The target was the UPF0125 protein BC443_14295 from Halomonadaceae.

Target sequence: MTNVEVAFATPEHQIIVRLSLEPDMSARQAVMLADLPTRHSAWAGFDFATAPLGIFGERLRAPEDYSPLEGERIEVYRPLEIDPKQARRERAASVTSR

Starting minibinder: SIFSEEEVEKIIKSGVIDKFFERIREEHETPLQMSKEDVEELLKKGASLEEIIEALEEYGIKEFKKPIEDFSKAVEKVLKNQ

Here is the predicted structure of the unmutated complex.
Amino acid sequence: MTNVEVAFATPEHQIIVRLSLEPDMSARQAVMLADLPTRHSAWAGFDFATAPLGIFGERLRAPEDYSPLEGERIEVYRPLEIDPKQARRERAASVTSR
Amino acid sequence: SIFSEEEVEKIIKSGVIDKFFERIREEHETPLQMSKEDVEELLKKGASLEEIIEALEEYGIKEFKKPIEDFSKAVEKVLKNQ
């Protein structure tokens, strides 16, 4: 058994789930085992099956094929959702170009 | 102001983003909501330094003003050593 953490946060809520994994389990399997959609109502629609995963701020290239080491924290990243600020920048650039 | 493609590449290659995340990892227990690759993608999409700082703050790093200030200064230093 390998002891790991699965971490996820939004502006409203954050959680760290501690799990004991079988040695063959991948980082993705750990995230699915953590059952994050049930831990906060706003998370029910988040796609944990495909979200980028990482360790220490570095994205895992193949999270379905990586078995975490003892004590590692698997981080579930949110998509780049600065769309309001990006949309404002794009609108400002469009207006300026007119 | 907005970075050129050459400036973006220089920032990414300099390791300043890597050092920022290492510092946050060493000083923080708070879960990260974004990766260093997300910061690189913002740069490649034309985000200004101010917009990157705002994203870092929105994604849960805002209580650590000193690391963000040091990151901002490090970016400026890399570009001035052209």
């Amino acid at each position: 058994m390998t002891n790991v953490e699965v971490a996820f946060a939004t502006p409203e809520h954050q959680i760290i789930v501690r799990l004991s994994l079988e040695p063959d389990m991948s980082a993705r399997q750990a995230v699915m085992l953590a059952d994050l959609p049930t831990r906060h109502s706003a998370w029910a629609g988040f796609d944990f099956a495909t979200a980028p995963l990482g360790i220490f701020g570095e994205r895992l290239r193949a999270p379905e094929d990586y078995s975490p080491l003892e004590g590692e924290r698997i981080e579930v990243y949110r998509p780049l959702e600065i769309d309001p600020k990006q949309a404002r920048r794009e609108r400002a650039a469009s207006v300026t170009s007119r | 102001s907005i970075f050129s493609e050459e400036e973006v590449e220089k920032i990414i290659k300099s390791g300043v983003i890597d050092k920022f995340f290492e510092r946050i990892r060493e000083e923080h227990e708070t879960p990260l909501q974004m990766s260093k690759e997300d910061v690189e993608e913002l740069l490649k999409k034309g985000a200004s330094l101010e917009e990157i700082i705002e994203a870092l703050e929105e994604y849960g790093i805002k209580e650590f003003k000193k690391p963000i200030e040091d990151f901002s200064k490090a970016v400026e230093k890399v570009l001035k050593n052209q």

All structures and binding outcomes here were predicted by computer, not measured.

## Candidate 1: Ile61

Glutamine in place of the binder's Ile61 raised predicted affinity far above that of the starting design. The loop isoleucine had made no steady contact, whereas glutamine hydrogen-bonded to the target's Ala9 backbone and to Gln14, against which it also rested. An amide apparently found polar partners that a hydrocarbon could not use. This design became the incumbent.

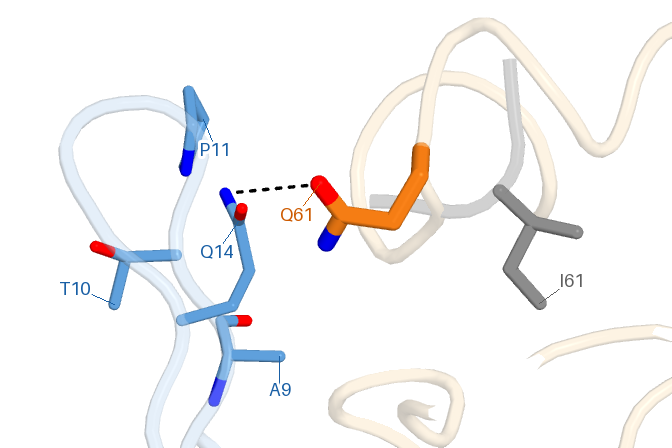
Glutamine (orange) in place of Ile61 (gray), with the old binder overlaid on the new pose and target Ala9, Thr10, Pro11 and Gln14 in blue. Here and below, any dashes link polar atoms that lie close in one sampled model; the discussion ignores those that don't recur across predictions.

## Candidate 2: Phe21

With tyrosine in place of Phe21, in the binder's second helix, predicted binding rose. Both rings lay against target Gly57, and the added hydroxyl showed no hydrogen bond to the target, so the contacts left the gain unexplained. Tyr21 was carried forward.

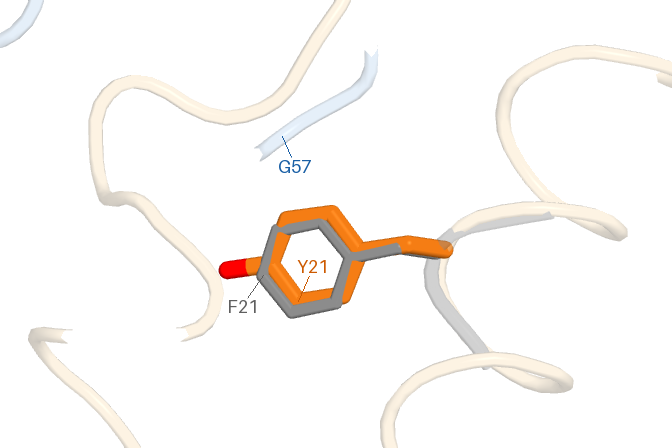
Tyrosine in place of Phe21, beside target Gly57.

## Candidate 3: Met34 and Gly46

Compared with the incumbent, a binder with phenylalanine in place of Met34 and leucine in place of Gly46 was predicted to bind far more weakly. Both were loop positions, and residue 34 only grazed the target in either form. Leucine reached target Ile82 and Pro84 but gave up glycine's backbone hydrogen bond to target Arg88. The loop may have needed glycine's flexibility, though neither replacement was tested alone. Both were dropped.

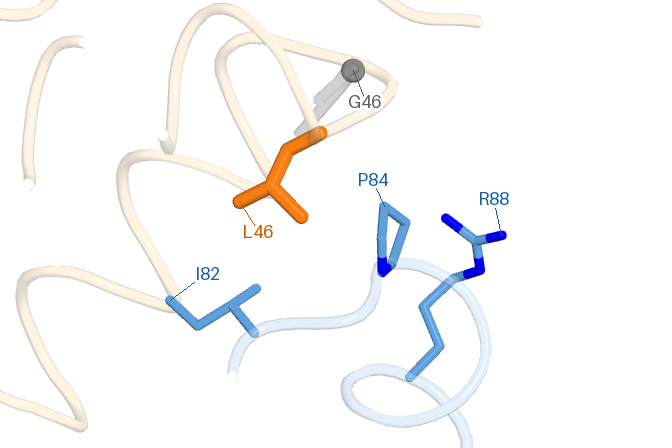
Leucine in place of Gly46, near target Ile82, Pro84 and Arg88.

## Candidate 4: Lys36 and Ala47

The effect of glutamate in place of the binder's Lys36, together with tyrosine in place of Ala47, was predicted to be much weaker binding. In the third helix, lysine had formed a salt bridge with target Glu58; glutamate set two negative charges side by side. The loop tyrosine kept alanine's contact with target Pro84 and added Lys85 and a hydrogen bond to Asp83, but binder Gly46 lost its bond to target Arg88. Repulsion was a plausible, unisolated cause, and the incumbent stood.

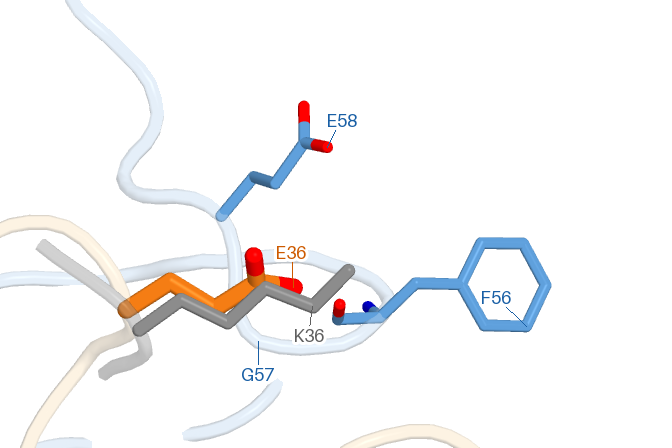
Glutamate in place of Lys36, facing target Phe56, Gly57 and Glu58.

## Candidate 5: Glu22

In the candidate with lysine in place of Glu22, predicted recognition of the target was poorer. Neither side chain, on the binder's second helix, touched the target steadily, so direct contacts offered no explanation. Glu22 stayed.

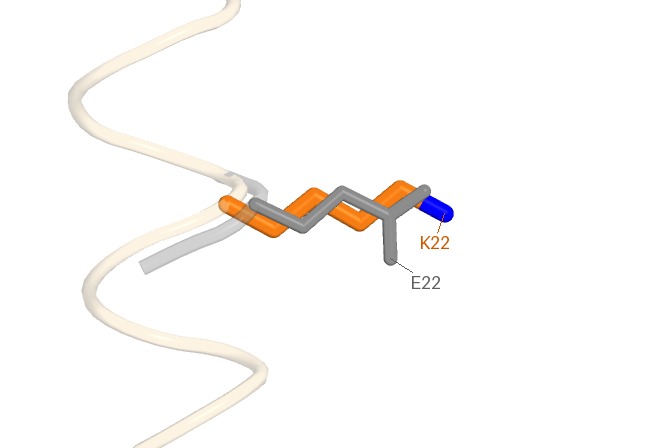
Lysine in place of Glu22, with no target residue close enough to draw.

## Candidate 6: Thr30 and Gln33

When isoleucine in place of Thr30 and methionine in place of Gln33 were modeled, the complex was stabilized. Both sat in the binder's loop between the second and third helices. Isoleucine kept threonine's contacts with target Gln14 and Ile16, though not Ala9. Methionine lay against target Phe8 and Ala9, surrendering glutamine's side-chain hydrogen bond to Arg78 but preserving the backbone one. Binder Glu29 also gained a salt bridge to target Arg18. Better hydrophobic packing may have helped, but the credit could not be divided. Both replacements entered the incumbent.

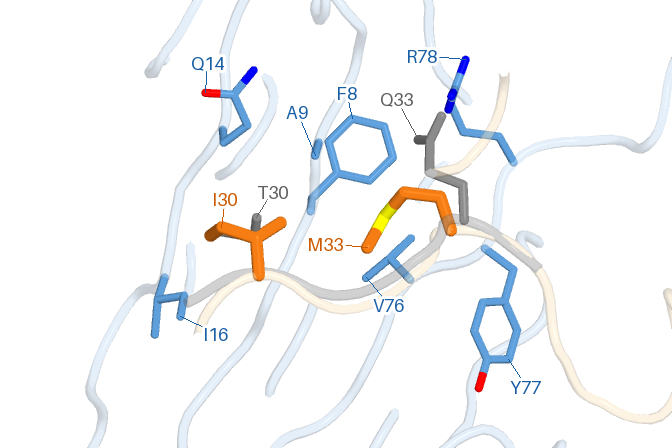
Isoleucine in place of Thr30 and methionine in place of Gln33, among target Phe8, Ala9, Gln14, Ile16 and Arg78.

## Candidate 7: Arg25

Proline in place of the binder's Arg25 sank modeled affinity far below the incumbent's. Both residues touched target Phe56, so the contacts said little. Proline lacks the amide hydrogen a helix relies on and may have distorted the second helix. Arg25 was retained.

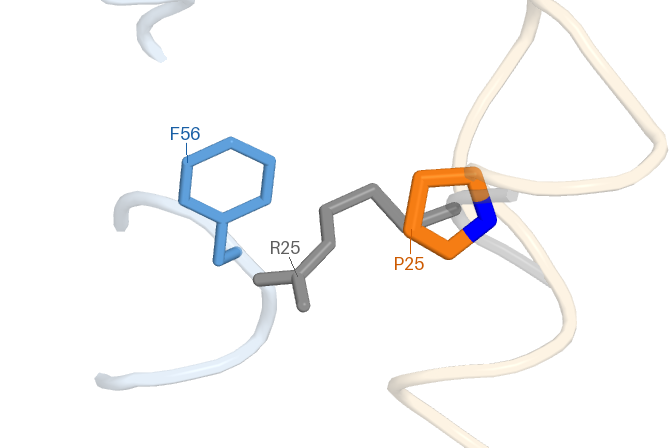
Proline in place of Arg25, against target Phe56.

## Candidate 8: Ile30 and Met33

With proline in place of Ile30 and glutamine in place of Met33 in the binder's loop, computed binding fell sharply. Glutamine recovered its hydrogen bond to target Arg78 but left Phe8. Proline only brushed target Gln14 and Arg73, and the salt bridge from binder Glu29 to target Arg18 disappeared. Since earlier incumbents had carried Gln33, proline seemed the likelier source of so large a loss. Neither was kept.

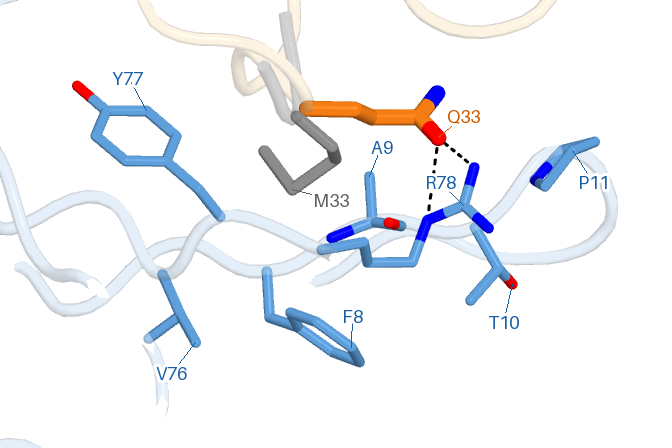
Glutamine in place of Met33, near target Phe8, Ala9, Thr10 and Arg78.

## Candidate 9: Ile30 and Ser35

Set against the incumbent, a binder with asparagine in place of Ile30 and tyrosine in place of Ser35 was expected to bind much more weakly. The old loop residues had rested on the target, isoleucine on Gln14 and Ile16 and serine on Tyr77. The candidate could not be placed reliably, so its contacts could not be interpreted, and it was set aside.

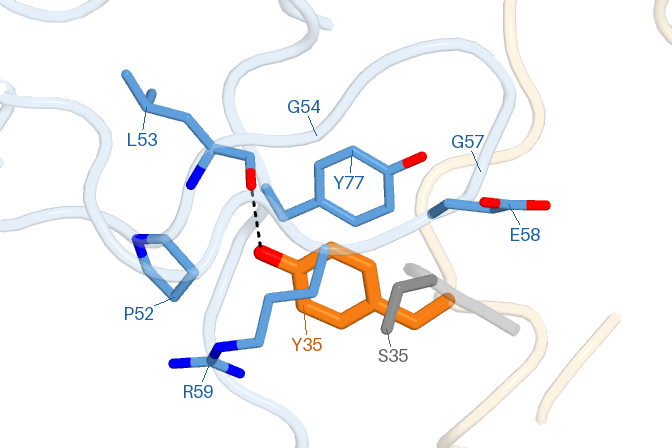
Tyrosine in place of Ser35, shown with target Gly57, Arg59 and Tyr77.

## Candidate 10: Leu32 and Gln61

Tryptophan in place of Leu32 and asparagine in place of Gln61, both in binder loops, were predicted to weaken binding. Like leucine, tryptophan merely skimmed the target around Tyr77. Asparagine hydrogen-bonded to target Gln14, against which the incumbent's glutamine had lain. Binder Glu29 lost its hold on target Ile16 and Arg73, suggesting a shifted loop, though either replacement could have been responsible. The incumbent remained.

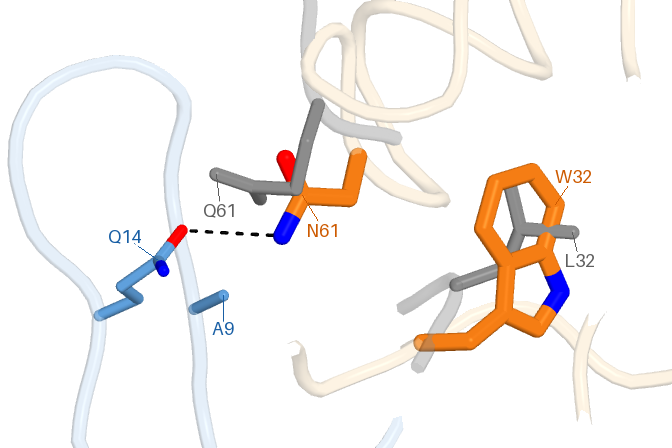
Asparagine in place of Gln61 and tryptophan in place of Leu32, with target Ala9 and Gln14.

## Candidate 11: Glu58

In the candidate with lysine in place of the binder's Glu58, modeled recognition was essentially unchanged. This fourth-helix residue hydrogen-bonded to target Arg78 through its backbone in both forms, which may explain why charge reversal was tolerated. Without a clear gain, it was not adopted.

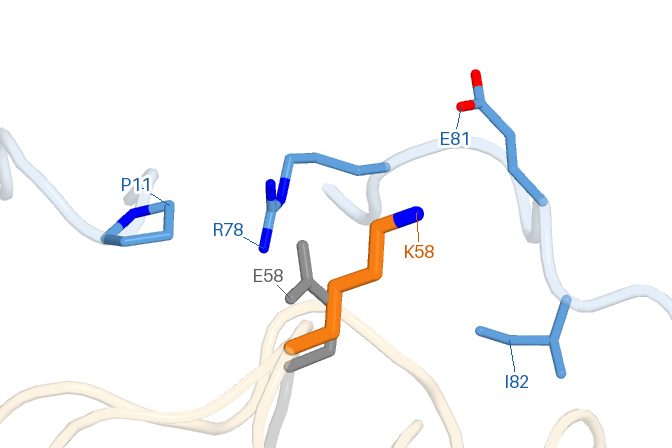
Lysine in place of binder Glu58, near target Pro11, Arg78, Glu81 and Ile82.

## Candidate 12: Pro31

When threonine in place of the binder's Pro31 was modeled, the complex was strongly destabilized. Proline had nestled against target Ala7 and Glu75; threonine reached only Glu75. The ring probably supplied both a snug fit and stiffness to the loop, and Pro31 stayed.

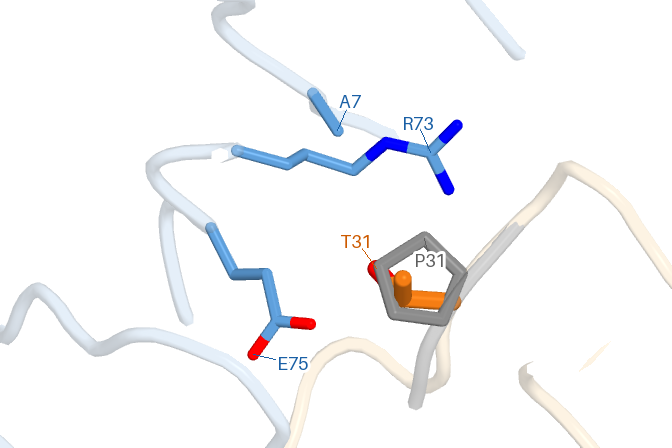
Threonine in place of Pro31, beside target Ala7, Arg73 and Glu75.

## Candidate 13: Ser35

Phenylalanine in place of the binder's Ser35 pushed computed affinity far below the incumbent's. The ring added target Pro52 and Arg59 to serine's contact with Tyr77. However, binder Tyr21, Glu29 and Pro31 parted from target Gly57, Arg18 and Ala7, respectively. Bulk in this loop seemed to pry other parts of the interface loose, and serine was retained.

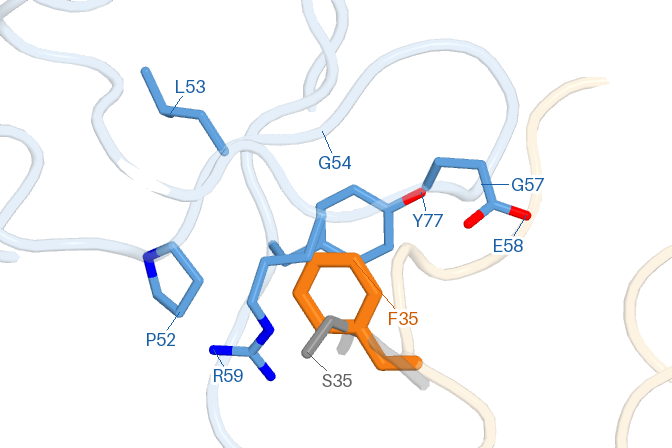
Phenylalanine in place of Ser35, among target Pro52, Arg59 and Tyr77.

## Candidate 14: Ser48

With threonine in place of the binder's Ser48, predicted binding stayed about level. The loop serine had no steady contact and threonine scarcely reached target Arg88, so the extra methyl group presumably had little to do. The incumbent was kept.

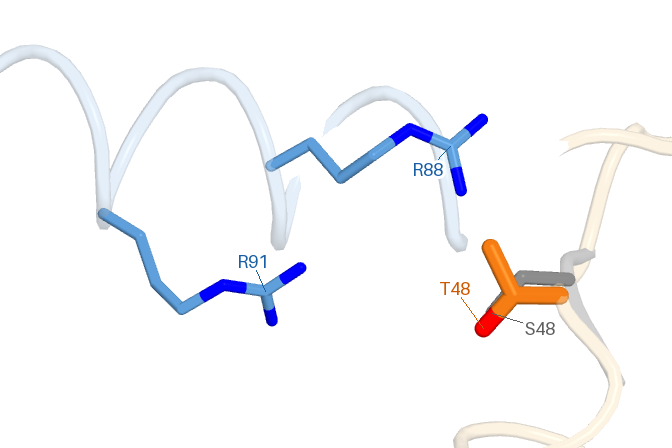
Threonine in place of Ser48, near target Arg88 and Arg91.

## Candidate 15: Met33

Relative to the incumbent, a binder with phenylalanine in place of Met33 was computed to bind far more weakly. The ring touched target Ala7 as well as Phe8 and Ala9, but the backbone hydrogen bond with target Arg78 was gone. Glutamine and methionine, both flexible, had kept that bond, so the rigid ring may have displaced the loop. Met33 stayed.

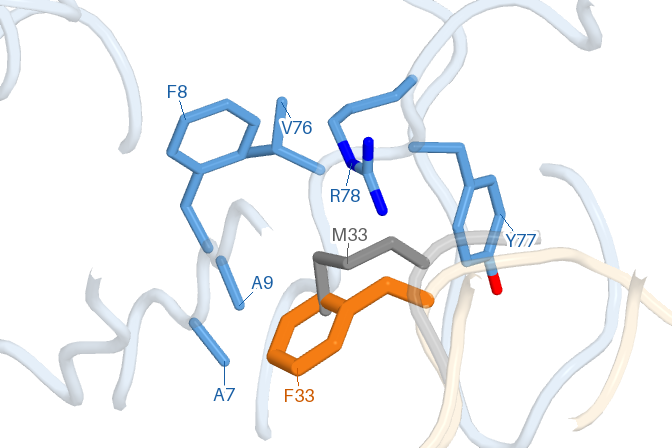
Phenylalanine in place of Met33, with target Ala7, Phe8, Ala9 and Arg78.

## Candidate 16: Ser35

The effect of glutamine in place of the binder's Ser35 was expected to be much weaker binding. Glutamine kept the loop's contact with target Tyr77 and hydrogen-bonded to the target's Gly57 backbone, while new salt bridges formed elsewhere. Yet binder Tyr21, Glu29 and Pro31 lost the same contacts as with phenylalanine here, pointing to size rather than polarity as the problem. The replacement was discarded.

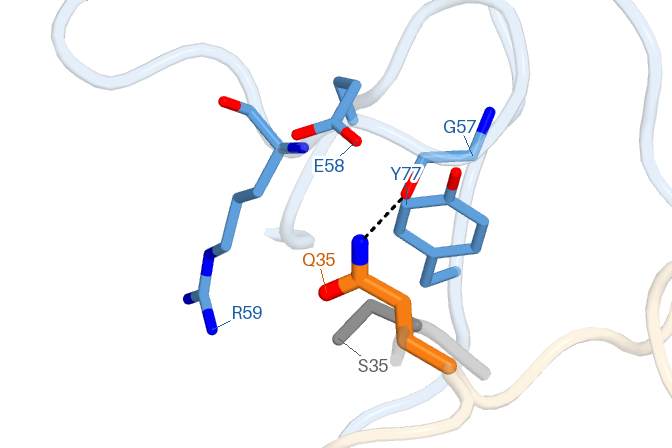
Glutamine in place of Ser35, beside target Gly57, Glu58, Arg59 and Tyr77.

## Candidate 17: Lys45

In the candidate with glutamine in place of Lys45, on the binder's third helix, predicted recognition was about the same. Lysine had only grazed target Pro84 and Lys85, and glutamine touched target Ile82 and Gln86 just as lightly. The position appeared peripheral, and Lys45 remained.

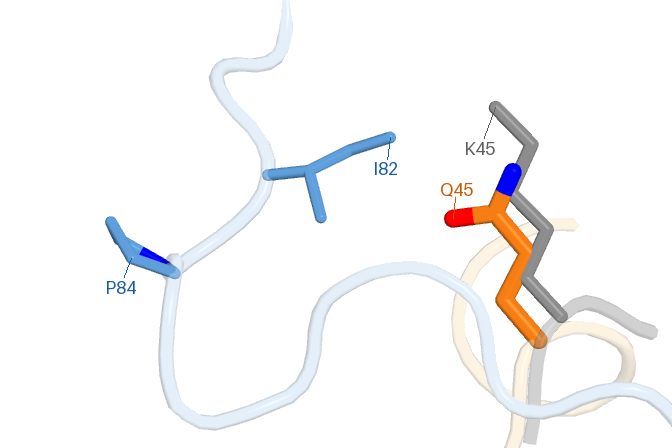
Glutamine in place of Lys45, near target Ile82 and Pro84.

## What the predictions favored

The best design was candidate 6, carrying Tyr21, Ile30, Met33 and Gln61. Its interface was modeled with confidence, and it was predicted to bind far better than the start.

Final sequence: SIFSEEEVEKIIKSGVIDKFYERIREEHEIPLMMSKEDVEELLKKGASLEEIIEALEEYGQKEFKKPIEDFSKAVEKVLKNQ

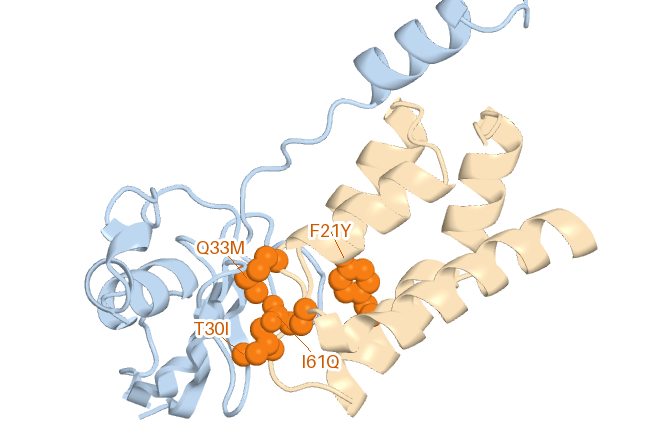
The final complex, with the target pale blue, the binder pale orange and side chains that differ from the start as orange spheres.

The predictions favored a closely fitted binder loop: acidic Glu29 facing target Arg18, hydrophobic Ile30 on target Gln14 and Ile16, Pro31 on target Ala7, flexible Met33 with its backbone bonded to target Arg78, and small Ser35 against target Tyr77. They also favored glutamine at binder position 61, near target Gln14, and tyrosine at 21, over target Gly57.

The favored design's helices supplied complementary charges, with Lys36 meeting target Glu58 and both Asp38 and Glu41 meeting target Arg59, while binder Leu42 and Tyr59 covered the target around Leu80. Of these, only Lys36 was varied, and never alone.

Binder positions 45, 48 and 58 tolerated the replacements tried. The predictions disfavored larger side chains at 35, phenylalanine at 33, threonine at 31, proline at 25 and lysine at 22. Paired replacements also cast doubt on proline at 30, an acid at 36 and the loss of Gly46.